Student: What chemical problem does this site on the EthD domain-containing protein from Leotiomycetes pose?

Tutor: It mixes aromatic and methionine side chains with charged, polar loops, so a binder must cover greasy surface without stranding polar groups. All structures and binding effects here are inferred by computation, not observed.

Student: Here is the target: MPFNQALIKSKPGLTKEQFSDLWYAHAAIVTPMFLHGGVQYYAQIHGPLTNTSSPSTLDLSSWAGAAEKPPSKPSEKPDPQWLMDYYKEVVMADEKRFLDRESEEWFKRVEPGTVEGERRVIIEGGKSLIEIPENVMKVWREYEGRGQGEK

And here is the starting design, an 85-residue minibinder: MSEAKKKAIELLNKLLEELEELVEELKLNKEMREVAEKELEKASEEGKELIKNAENASEEELEEIAREQVRYAFHEIIMEYIFPF

The predicted pose of the binder on its target:
């Protein structure tokens, strides 16, 4: 089954290596959130990117990377407030280091299975394949701890 | 409609506006903004219906319905459609 894929653009002024390093480091921030949500697989596809779709009309030359994960099951419970706060205050803040949100189109969903490149698998079998630094986990636990009274 | 239900609907509207502001900060393209707007509208309509139809609900229970609807919308827009990367 092909996975959902989305394209992202690098902040102007970064080399490809700088973008890849910052984006890969960012995976440590996202991974606890994905694992909390039961995500079974997540990968970053680093450039250069190639289009493997049957209609190969999509021009990938301006895109710096692609993320992929399978569709999730419908949520049985709403996401907790502290998770929404973590996304806004931690995830989005870190993204400013490497994403071009001033571009007219910095993020784009594409047909599943469209993009190939240097695939770096972050989560497989519902487990992290990367080491998450203690300072990152400490921040995650601080947000998660806010939910101790939530039922 | 009771005072408690009116207050819960006001809370729902306020929280959806806050979620909308977060989504606006993402600066999505037009197609994706339209998807997010539909999910926000769906949450508003479904949340109002649940609140209006609740029987014997306390003010606290009605407000929790509002908060849960916003959190479901967050999940559909942020965690599933955009999905962090």
């Amino acid at each position: 089954m092909p996975f959902n894929q989305a394209l992202i653009k690098s902040k102007p002024g970064l080399t490809k290596e700088q973008f890849s390093d910052l984006w890969y480091a960012h995976a440590a921030i996202v991974t606890p959130m994905f694992l909390h949500g039961g995500v079974q697989y997540y990968a970053q596809i680093h450039g250069p990117l190639t289009n493997t779709s049957s209609p190969s009309t999509l021009d990938l030359s301006s895109w710096a990377g692609a993320a992929e994960k399978p569709p999730s099951k419908p949520s049985e419970k709403p996401d907790p407030q502290w998770l929404m706060d973590y996304y806004k205050e931690v995830v989005m803040a870190d993204e400013k280091r490497f994403l071009d949100r001033e571009s007219e189109e910095w993020f784009k969903r594409v047909e599943p299975g469209t993009v190939e490149g240097e695939r770096r698998v972050i989560i497989e079998g519902g487990k992290s394949l990367i080491e998450i630094p203690e300072n990152v986990m400490k921040v995650w636990r601080e947000y998660e701890g806010r939910g101790q009274g939530e039922k | 409609m009771s005072e408690a239900k009116k207050k819960a609907i006001e809370l729902l509207n306020k929280l959806l506006e806050e979620l909308e502001e977060l989504v606006e900060e993402l600066k999505l393209n037009k197609e994706m903004r339209e998807v997010a707007e539909k999910e926000l509208e769906k949450a508003s309509e479904e949340g109002k219906e649940l609140i209006k139809n609740a029987e014997n609900a306390s003010e606290e229970e009605l407000e929790e319905i509002a908060r849960e609807q916003v959190r479901y919308a967050f999940h559909e827009i942020i965690m599933e459609y955009i999905f962090p990367f």

Each candidate makes substitutions in the best design so far and is compared with it. What do E20->R and L22->M do?

Tutor: Computed binding goes up, and both are kept. Binder position 20 makes no lasting contact either way, while methionine rests against target Y87, K88 and M92, as leucine did. Its flexibility may improve the fit, but the contacts don't show which substitution helps.

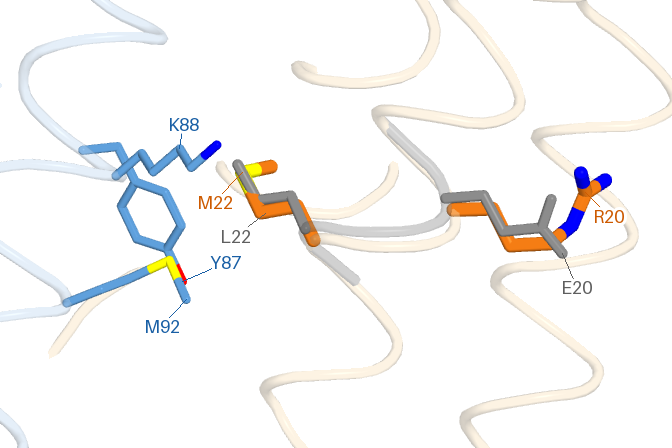
L22->M and E20->R with target Y87, K88 and M92; old side chains are gray, new ones orange and target residues blue. These views use one predicted model apiece and draw its polar contacts as dashes; a bond that most other predictions lack is treated as absent in the text.

Student: What about L26->R with M79->T?

Tutor: They are predicted to weaken binding, so neither stays. Arginine trades contact with target M92 for a salt bridge to E95, but approaches the like-charged R101. Threonine leaves target M33 and hydrogen-bonds to D79. The polar gains may not repay the lost nonpolar contact.

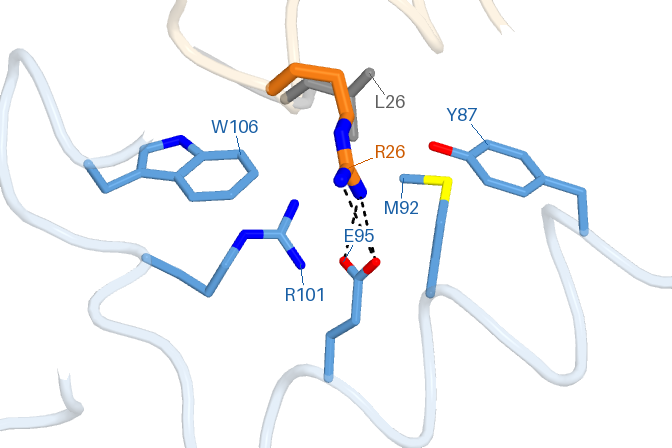
L26->R with target M92, E95, R101 and W106.

Student: And L26->I with M32->L?

Tutor: Computed binding goes down, and the pair is dropped. Isoleucine keeps target M92 and adds Y87 and W106, but the new leucine touches F107 without reaching R109 as methionine did. Binder N29 also loses target E105. Those losses may outweigh the additions.

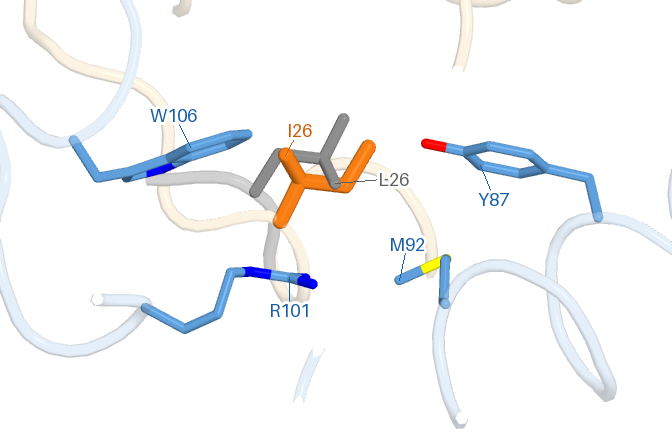
L26->I with target Y87, M92 and W106.

Student: How do E80->N and F83->N fare?

Tutor: Computed binding is about level, so the best design so far stands. Binder N80 retains a hydrogen bond to the backbone of target S72. Binder N83 gives up the ring's packing against target A6, A67 and K69, only grazing the surface. New hydrogen bonding from binder H75 to target S72 may compensate.

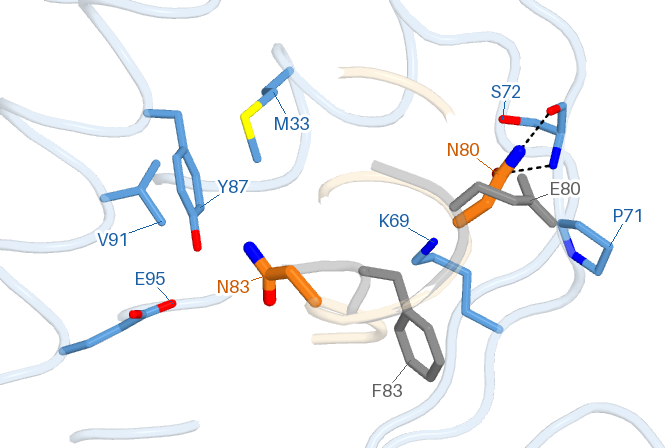
F83->N and E80->N with target K69, P71 and S72.

Student: What happens with Y81->K and F85->V?

Tutor: These are predicted to strengthen binding and are carried forward. Lysine preserves tyrosine's backbone hydrogen bond to target R109. Valine keeps target I8 and F107 and exchanges L99 and W106 for A67, while its backbone bonds to W23 and Y42 instead of H26. A smaller side chain may let the binder's tail seat differently.

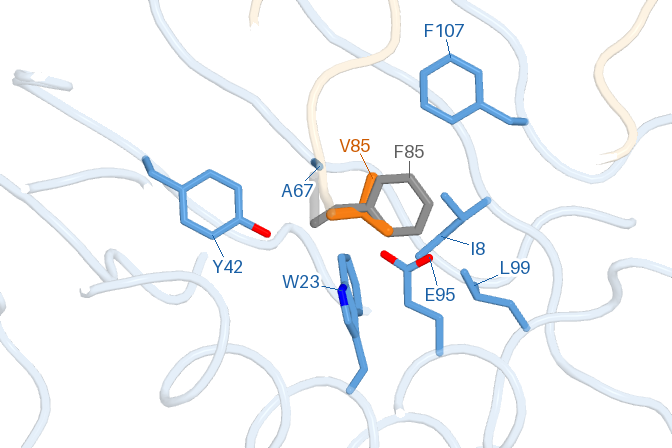
F85->V with target I8, W23, Y42, A67 and F107.

Student: And F74->V with F83->Y?

Tutor: Computed binding falls sharply, and both are discarded. Phenylalanine 74 spanned target D79, M84 and Y87, whereas valine reaches only M84. Tyrosine swaps target A67 for F107, and binder M22 loses its partners. The shrunken side chain at 74 is a plausible cause, though not isolated.

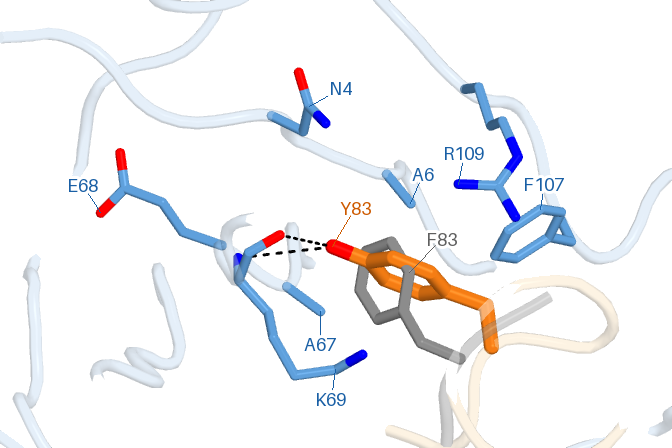
F83->Y with target A6, K69, F107 and R109.

Student: What of N29->Y with E76->K?

Tutor: There is little change in computed binding, so neither is adopted. Tyrosine gives up asparagine's hydrogen bond to target E105 but lies against E105 and F107, while binder M32 loses F107 and R109, perhaps an even trade. Binder position 76 has no steady partner with either charge.

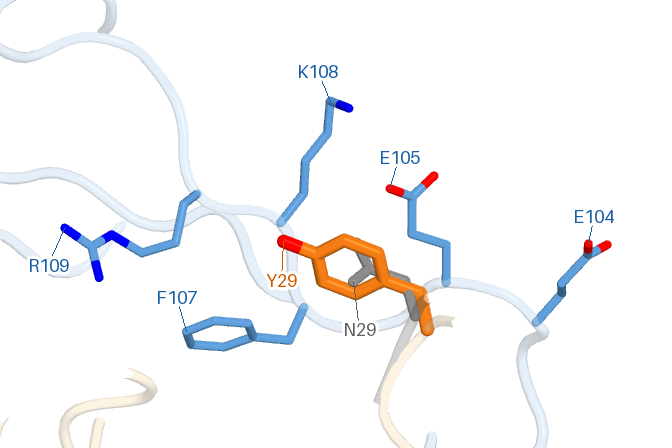
N29->Y with target E105 and F107.

Student: Suppose we take R71->E and F74->Y?

Tutor: The prediction is weaker binding, so they are set aside. Arginine lay along target P78, D79, P80 and M84, bonding to the D79 backbone; glutamate retains only P78. Tyrosine shifts from target D79 and Y87 toward L83. An added acid and hydroxyl may fit poorly around this acidic loop and its nonpolar neighbours.

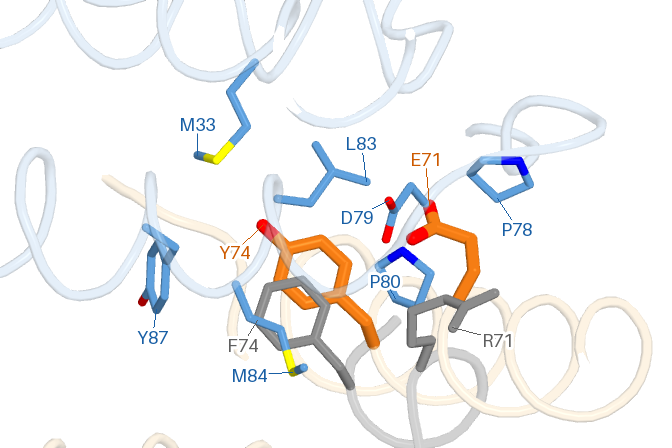
R71->E and F74->Y with target P78, D79, L83, M84 and Y87.

Student: How about H75->T and I78->V?

Tutor: Down goes computed binding, and neither is retained. Threonine still hydrogen-bonds to target D79 but loses histidine's contact with S75. Valine touches target Y87 as isoleucine did, with one carbon fewer. The shorter side chains may fill the interface less well.

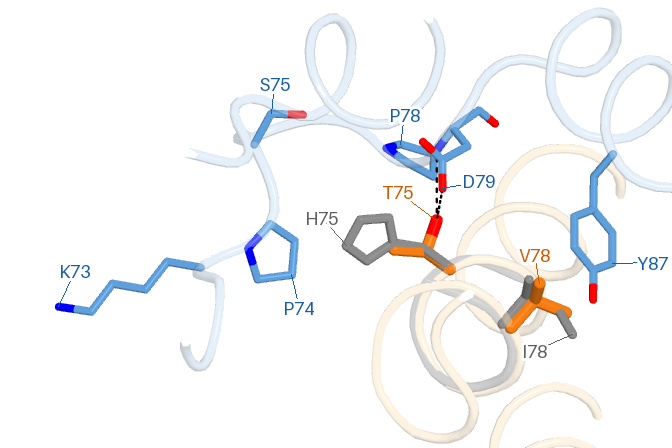
H75->T and I78->V with target S75, D79 and Y87.

Student: What do E68->D and F74->V give?

Tutor: They are predicted to weaken binding greatly and are dropped. Aspartate leaves target P78 for a salt bridge with K77, while valine again loses D79 and Y87. Both candidates containing F74->V fall steeply, which suggests the ring matters.

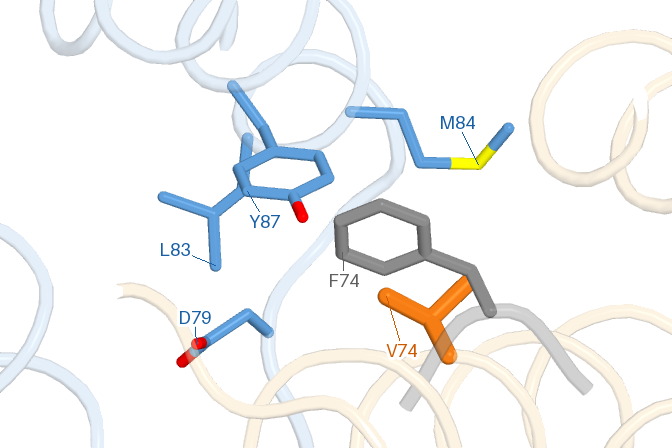
F74->V with target D79, M84 and Y87.

Student: And R71->G with F83->W?

Tutor: Computed binding rises, making this the best design so far. Glycine sheds arginine's packing but forms a backbone-to-backbone hydrogen bond with target D79, and binder V70 now meets target M84. Tryptophan keeps phenylalanine's partners and extends to target N4 and Q5. A closer helix, a broader ring or both could be responsible.

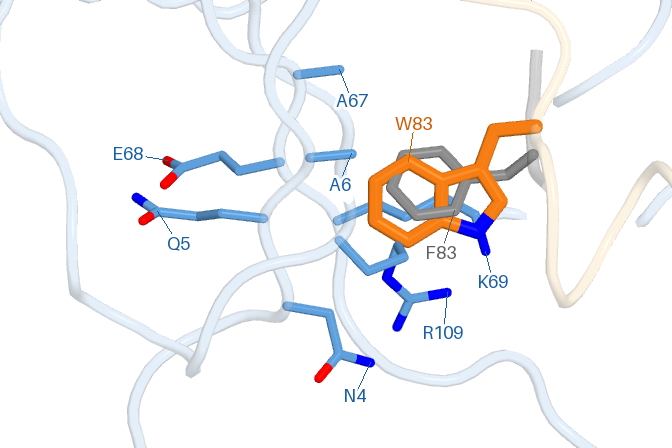
F83->W with target N4, Q5, A6, A67, K69 and R109.

Student: What follows from G71->V and M79->L?

Tutor: Computed binding drops steeply, so both go. Valine touches target P78, D79 and M84 but loses glycine's backbone bond, and binder V70 leaves target M84. Leucine holds target M33 but misses F34, which methionine reached. Branching at either position may disturb a close fit.

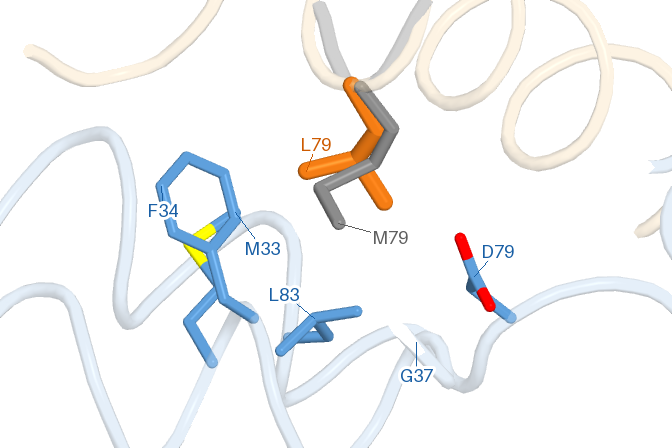
M79->L with target M33 and F34.

Student: What about L26->F with E80->R?

Tutor: Weaker binding is predicted, and neither is kept. Phenylalanine moves from target M92 to W106 and F107, while binder K27 and L28 lose their hold on W106. Arginine keeps hydrogen bonding to target S72 and adds K73 and P74. The ring may unsettle the binder's loop, or the positive charge may suit target K73 poorly.

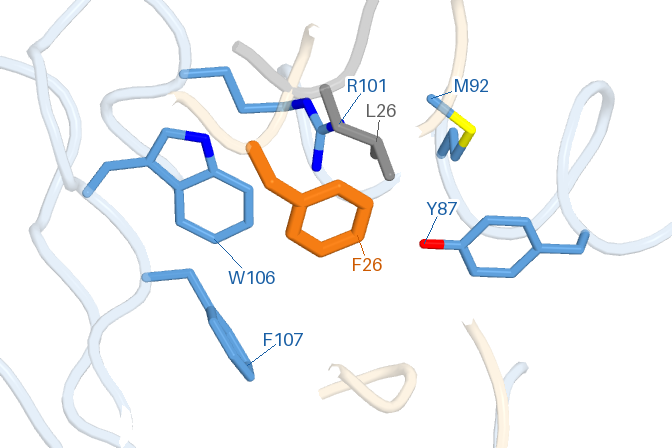
L26->F with target M92, W106 and F107.

Student: And N56->G with W83->P?

Tutor: Computed binding hardly moves, so the best design so far remains. Binder position 56 has no steady contact before or after. Proline replaces tryptophan's broad coverage with just target F34 and K69, while binder V85 gains target A67 and L99. The tail may adjust enough to manage without a large ring.

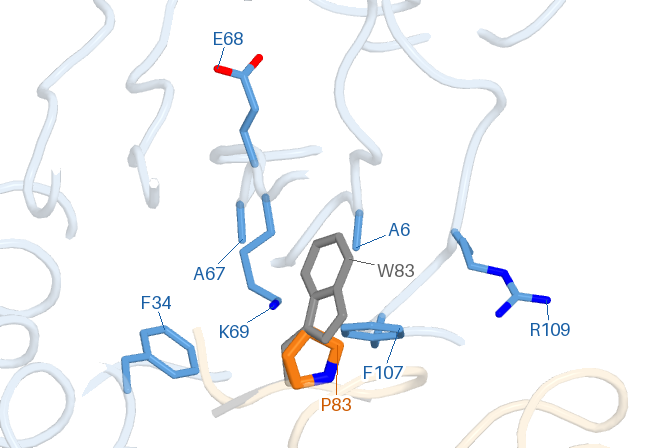
W83->P with target A6, F34, A67 and K69.

Student: How do E25->W and H75->L fare?

Tutor: A large fall in computed binding rules them out. Tryptophan lies against target M92 and K96, where glutamate only brushed the surface. Leucine loses histidine's contact with target S75 and its hydrogen bond to D79. Covering a carboxylate without offering a donor is probably costly, though tryptophan may share the blame.

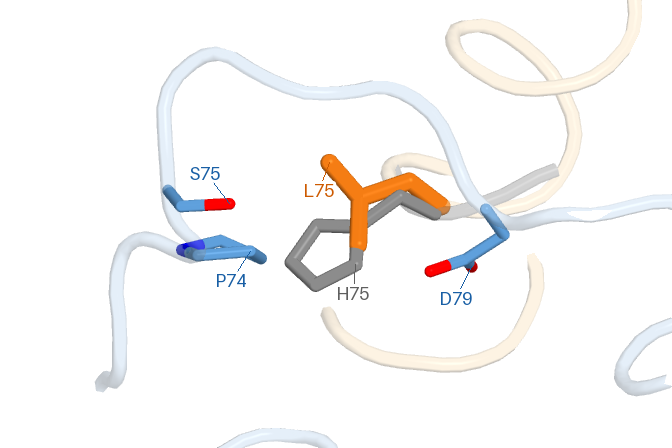
H75->L with target P74, S75 and D79.

Student: What do N29->H and G71->F do?

Tutor: They are predicted to weaken binding and are left out. Histidine exchanges the hydrogen bond to target E105 for a backbone bond with E104. Phenylalanine meets target P74, P78, P80 and L83, but glycine's bond to D79 disappears, and binder E68, Y72 and F74 lose contacts with that loop. The bulk may displace it.

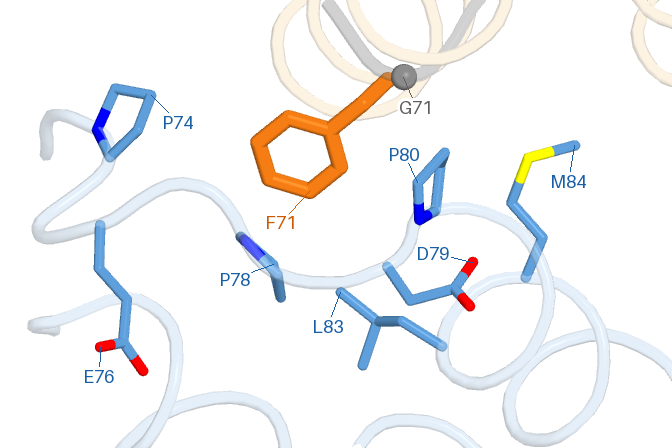
G71->F with target P74, P78, D79, P80 and L83.

Student: Which design comes out best overall?

Tutor: The one carrying E20->R, L22->M, R71->G, Y81->K, F83->W and F85->V. Its predicted binding is far stronger than at the start, and its interface is modelled with confidence.

Its sequence is: MSEAKKKAIELLNKLLEELREMVEELKLNKEMREVAEKELEKASEEGKELIKNAENASEEELEEIAREQVGYAFHEIIMEKIWPV

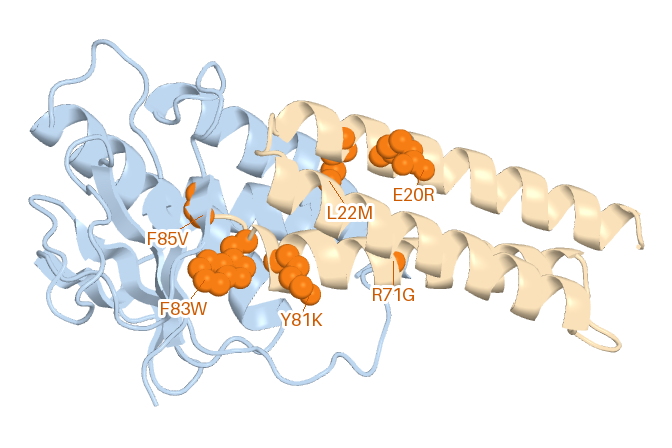
The whole final complex, with the target pale blue, the binder pale orange and side chains that differ from the start as orange spheres.

Student: So what does this target want from a binder?

Tutor: Substitutions came in pairs, so single-position preferences are inferences. The predictions favor nonpolar coverage of target M33, F34, M84, Y87 and M92 by binder M22, L26, F74, I78, M79 and P84. Phenylalanine at 74 has the strongest support, and every candidate replacing L26 or M79 does worse.

Against target D79, they favor binder H75, which both reaches along the loop and hydrogen-bonds, and glycine at 71, although arginine also bonds there. In the binder's tail, they favor compact V85 against target I8 and F107, with its backbone free to hydrogen-bond. Tryptophan suits binder position 83, but candidates with asparagine or proline there hold level.

The predictions argue against shrinking binder F74, putting a purely nonpolar side chain at 75, placing valine, phenylalanine or glutamate at 71, and trading nonpolar packing for a salt bridge beside a like charge.